Designing a minibinder against an SseB N-terminal domain-containing protein

How does a small protein grip a surface crowded with acidic side chains, which are costly to bury without partners? This site, on an SseB protein N-terminal domain-containing protein from Planctomycetia, mixed those charges with hydrophobic patches and exposed strand edges.

The target sequence was: MSDSTESLESQLATAIEQRDAVLVRQLFEAAEFVLLTMSDDEDDDDEGANVFSTDLDGMHLVVAFTSEQTAGDFVHSMEEYYEEGDEIEGYVLDGDALLQYMPPEHGLFLNPESEQSLVIDHELLELVQKSEV

The starting minibinder, 66 residues long, was: SKKKYIAVSLEKLKDEKGRIYFVIEFLVIPDDDDGDDYYYLRIYARGRLKSKLKGRRIRFKLKKKQ

Predicted structure:
Amino acid sequence: MSDSTESLESQLATAIEQRDAVLVRQLFEAAEFVLLTMSDDEDDDDEGANVFSTDLDGMHLVVAFTSEQTAGDFVHSMEEYYEEGDEIEGYVLDGDALLQYMPPEHGLFLNPESEQSLVIDHELLELVQKSEV
Amino acid sequence: SKKKYIAVSLEKLKDEKGRIYFVIEFLVIPDDDDGDDYYYLRIYARGRLKSKLKGRRIRFKLKKKQ
């Protein structure tokens, strides 16, 4: 095995390709994720938070980022379209919290503007959520 | 293999509860060696998590805020 340190993104890519839910879970437990919102109404009567999401080939995906940098790059990519007063906030969650908060039948779309973007379909994510190591 | 994302629109829409949400559309240009066609990706700021987000917040400074 190589002695060099692999990035989180590279290790995730391998674990996801292998559909190794235990390893994906372990990587999530050691990581933090950033979620973005542009909603200006997060009233307490709602049971959830508005976050970025997408539909890709019939998959419902929550958008998340593995670093503040990749989240910022995504935000920067659409700067010319913002209006005065628009705000984008990020929320930093550890991987356990992210897995706990995920809605049913959703996967994850990590780092959509990065060469290291990754998709975890909802079936694999379910297995990851059920892993407890 | 770096994909290029070009934002082509941002719209503000309302859901059935009157909450404002954003839809961002990107033109996605594959790496020139991929052989895939260009495509559009829409990202919505209306996904719902099971719980209110708690934890550290980051506010992003918008450079073209005019």

All structures were computer models, and their binding effects were predicted, not measured. The binder's third strand paired with target residues A49 to S53, and its fourth with I88 to V92. Each design was built on, and compared with, the best so far, called the baseline.

1. With V8T, F26A, K54L and I58V, predicted binding was weaker. Binder F26 had rested against target F74 and E113, and binder I58 against target E68, G90 and V92. Shrinking both may have loosened the packing, but the new design could not be placed reliably on the target.

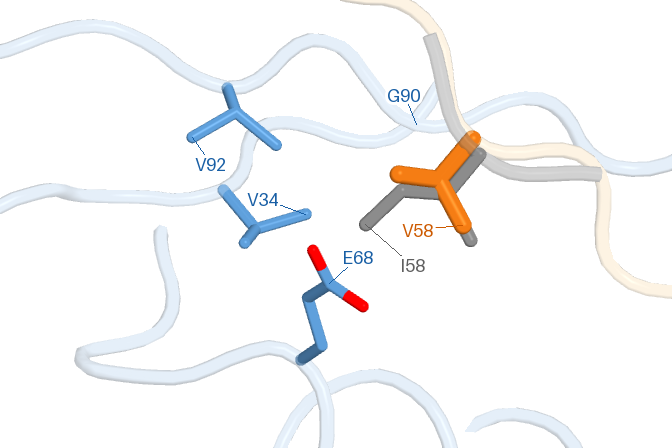
I58V is shown near target V34, E68, G90 and V92, with the old side chain gray, the new one orange and target residues blue. These views use one predicted model apiece and draw its polar contacts as dashes; the text goes by what most predictions agree on, which may be fewer bonds.

2. S9D, F26H, L49W and R59K were predicted to destabilize the complex. Binder L49 had nestled among target V51, V62 and Y101, while binder R59 paired with target E87 and E89. Tryptophan may have been too bulky, although no dependable structure emerged to test that idea.

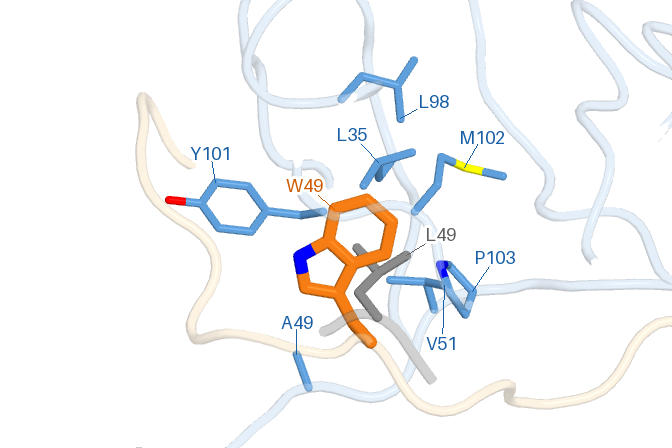
L49W is shown among target A49, V51 and Y101.

3. The single substitution Y5W was expected to enhance affinity, and it entered the baseline. On the binder's first strand, tyrosine had covered target P112 and E113; tryptophan kept both and reached F109, so its broader ring probably buried more surface. Elsewhere, binder F26 gained target M78 and binder S51 formed a backbone hydrogen bond with target A49, while binder L41 and I43 lost target F109 and P112, respectively.

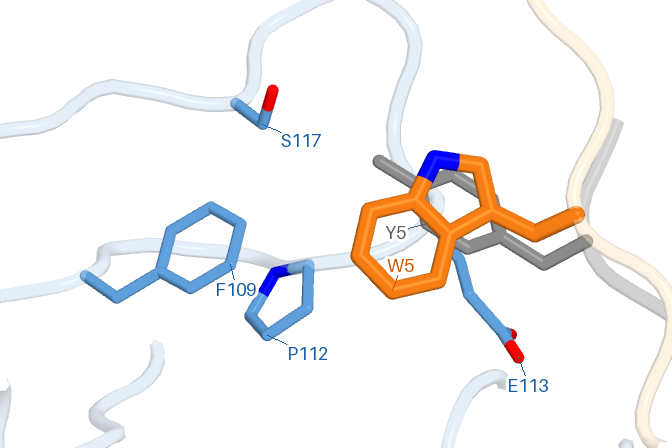
Y5W is shown beside target F109, P112 and E113.

4. Together, I43Y, Y44M, L53F and K63Y were predicted to be harmful. Binder I43 had met the rings of target F52 and F74, where a tyrosine hydroxyl might lack a partner. The new arrangement was uncertain, and any of the substitutions could have contributed.

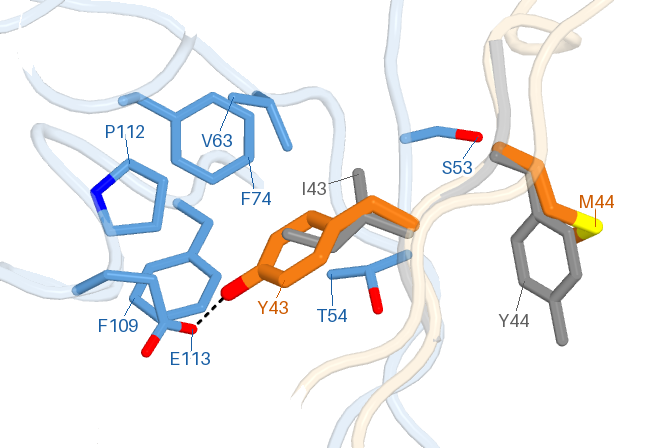
I43Y and Y44M appear with target S53, T54, V63 and F74.

5. F22Y and L53G were expected to reduce affinity. Binder F22 had touched target M38, Y82, D86 and I88, and the binder's loop residue L53 had lain against target A49, Y91 and L93. Glycine removed that side chain and perhaps loosened the loop, but the new contacts were unresolved.

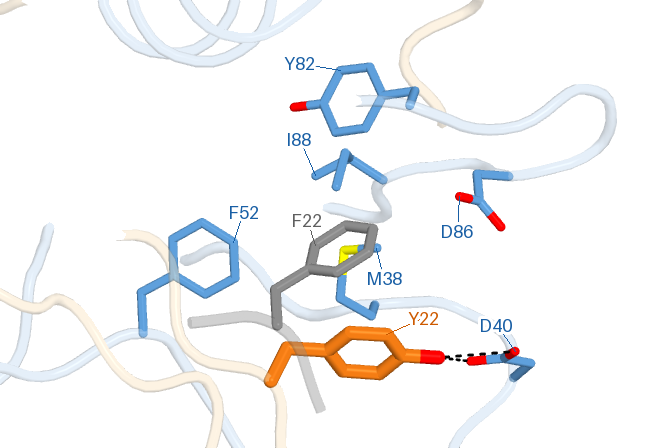
F22Y is shown near target M38, Y82, D86 and I88.

6. After F26Y and R56H, predicted binding was weaker. The first added a hydroxyl where the binder had met target F74, M78 and E113; the second shortened a side chain that had lain along target V92. With no trustworthy model of the complex, the cause stayed open.

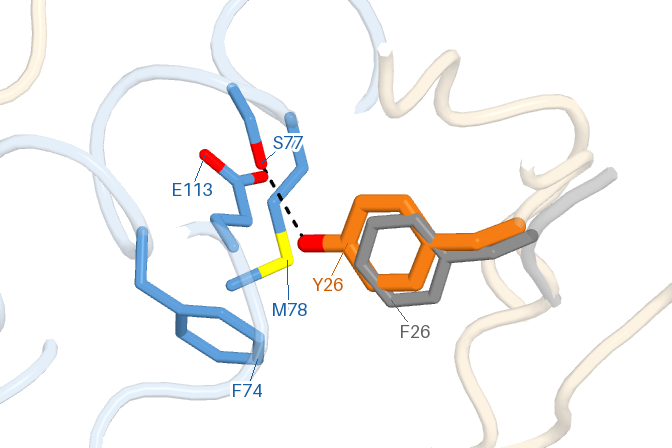
F26Y appears beside target F74, S77, M78 and E113.

7. F26S, I43F, L49F and K65M were predicted to destabilize the complex greatly. Serine removed the binder ring that had contacted target F74 and M78, a plausible cost. However, two other hydrophobic contact positions changed with it, and the design found no clear placement.

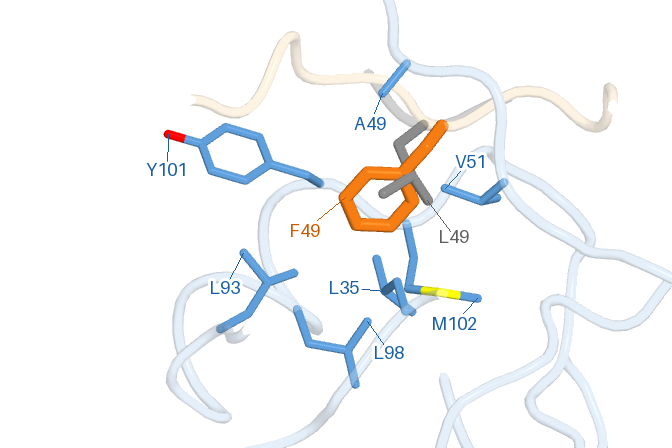
L49F is shown among target L35, V51 and Y101.

8. W5Y, A7Y, S9L and A45W were expected to reduce affinity sharply. Besides undoing the helpful tryptophan, this design put large rings where binder A7 had fitted against target Y81, and binder A45 against target M38 and F52. Crowding seemed likely, though the geometry was uncertain.

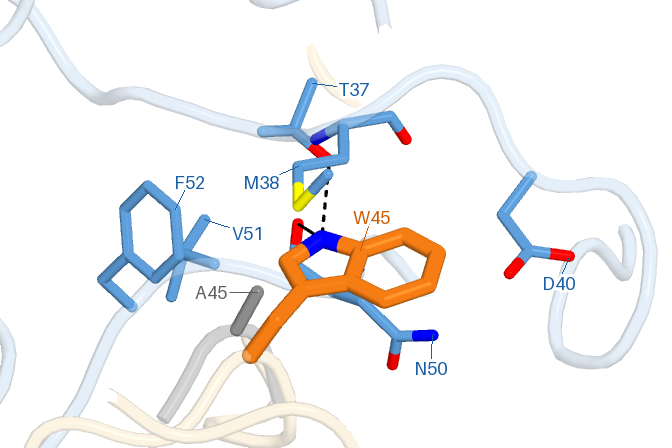
A45W appears with target M38, N50 and F52.

9. Predicted binding was much weaker with S9T, F22I, F26I and R46E. The binder's second strand lost the rings that had met target M38 and F74, and its third gained a negative charge near an acidic partner. Either could have hurt; no reliable structure distinguished them.

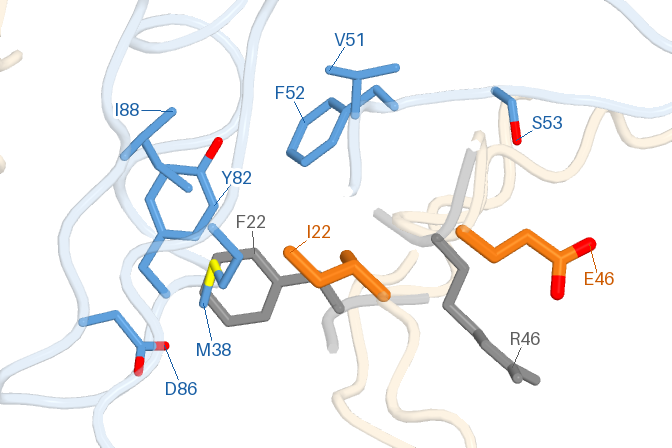
F22I and R46E are shown with target M38, V51, F52 and Y82.

10. K2R, K17R, F22I and I58Q were predicted to be harmful. Binder I58 had sat against target V34 and V92, which would presumably suit a hydrocarbon better than an amide. The ring at binder position 22 also disappeared, and the resulting contacts could not be assigned.

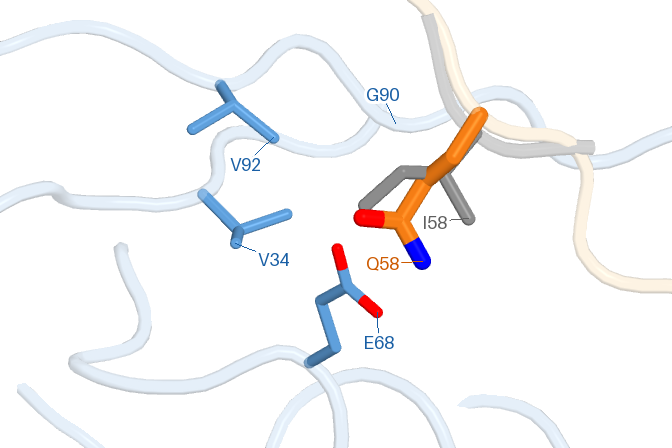
I58Q appears near target V34, E68, G90 and V92.

11. With K12G, L41F, G47E and L62A, affinity was expected to fall steeply. Binder K12 had formed salt bridges with target E83 and D86, and binder L62 had leaned on target Y82. Removing those side chains while adding an acid at binder position 47 may explain the loss, though the binding mode was unclear.

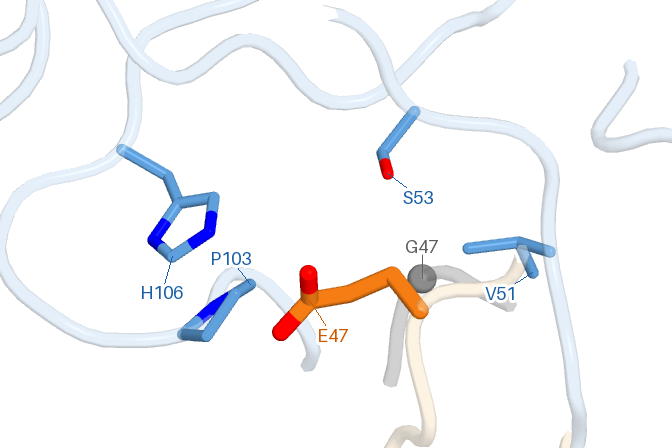
G47E is shown beside target V51, S53, P103 and H106.

12. F26M, A45I, R57V and K65V were predicted to be very harmful. Valine could not keep binder R57's salt bridge to target E89, and isoleucine may have overfilled binder A45's space against target M38 and F52. Both ideas rested on the old contacts, since the new ones were undetermined.

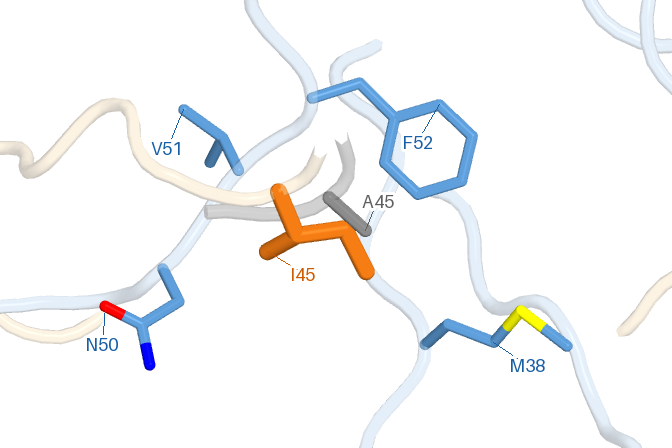
A45I appears with target M38, N50, V51 and F52.

13. With I43F and S51K, predicted binding was stronger, and both joined the baseline. Binder I43 had touched target F52 and F74; phenylalanine gave up F52 but spanned T54, V63, F74, F109 and P112. Binder K51 stayed against target Y101 but lost the backbone bond to target A49. Broader aromatic packing was the likelier benefit, suggesting that design 7 had suffered from its other substitutions.

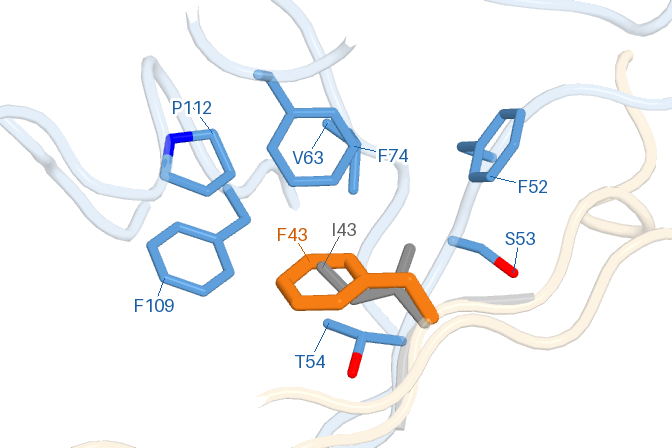
I43F is shown among target T54, V63, F74, F109 and P112.

14. F43K, G47Y, K50V and I58V were predicted to destabilize the complex severely. Lysine put a charge where binder F43 had occupied a largely hydrophobic patch, and valine shortened binder K50, which had lain along target Y101 to P103. Burying that charge was a plausible penalty, but no convincing complex emerged.

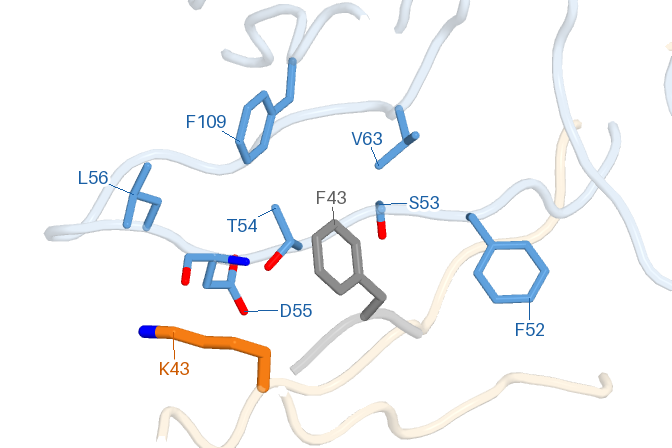
F43K, laid onto the earlier design's pose, appears near target T54, V63 and F109.

15. I20T, G47L, K51R and K65V were predicted to stabilize the complex and were carried forward. Binder L47 kept glycine's backbone pairing with target V51 and, although a hydrogen bond to S53 was lost, added packing against V51, S53 and H106. That may have outweighed binder L49 and K50 losing contact with target Y101. Binder R51 still touched Y101, while T20 and V65 made little contact.

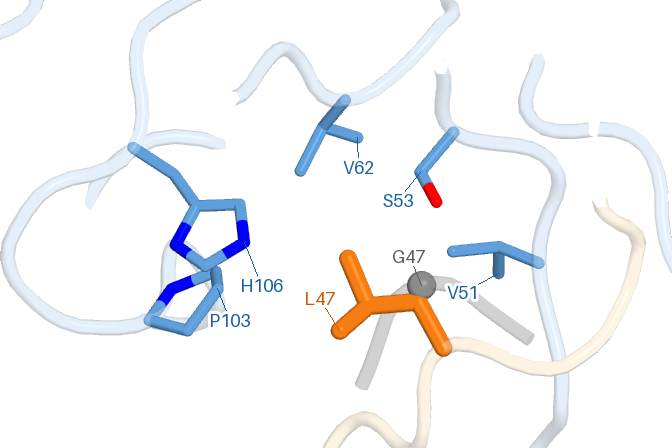
G47L is shown beside target V51, S53 and H106.

16. F22Y, K50P, K54L and V65K were predicted to be helpful, and all were kept. Binder Y22 traded packing on target Y82 and I88 for hydrogen bonds to D86 and the S39 backbone. Formerly marginal, binder positions 54 and 65 now engaged target Y91 and the Y82 backbone, respectively; binder P50 stayed peripheral, and binder K12 lost its bridge to target E83. F22Y and K54L had each appeared in a losing design, so their companions probably mattered.

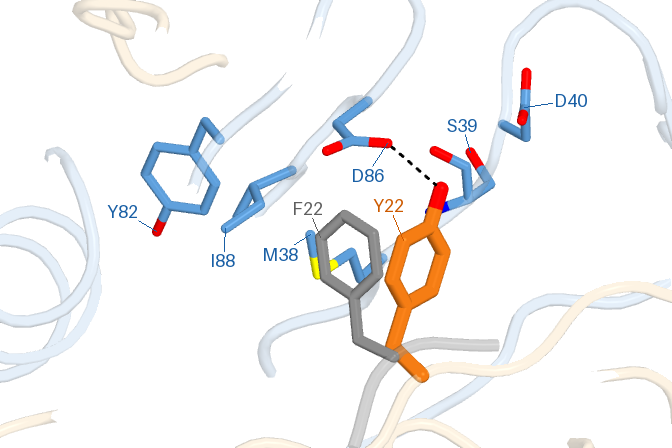
F22Y appears with target M38, S39 and D86.

Design 16 was the best overall, with predicted binding far stronger than at the start. It carried Y5W, I20T, F22Y, I43F, G47L, K50P, S51R and K54L, giving this sequence: SKKKWIAVSLEKLKDEKGRTYYVIEFLVIPDDDDGDDYYYLRFYARLRLPRKLLGRRIRFKLKKKQ

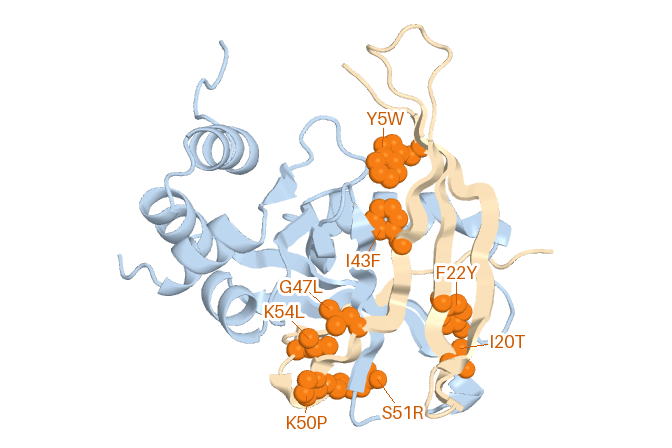
The final complex shows the target in pale blue and the binder in pale orange, with side chains that differ from the start as orange spheres.

So what did this target want? The predictions favored backbone pairing along the binder's third and fourth strands, reinforced by hydrophobic side chains: W5 against target P112, F43 against target V63, F74 and F109, and leucine at binder position 47. Only the tryptophan was tested alone. Binder F60, never varied, covered target L36 and V75. Polar partners answered the acids: in the final model, binder K12 and Y22 met target D86, and binder R51, R57 and R59 met target E89.

The predictions also favored keeping phenylalanine at binder position 26, a small residue at 45, and the original aliphatic side chains at 49, 53 and 58. They disfavored designs that put a polar group at 43, added acids or removed salt bridges, although each of those warnings came from substitutions made in combination.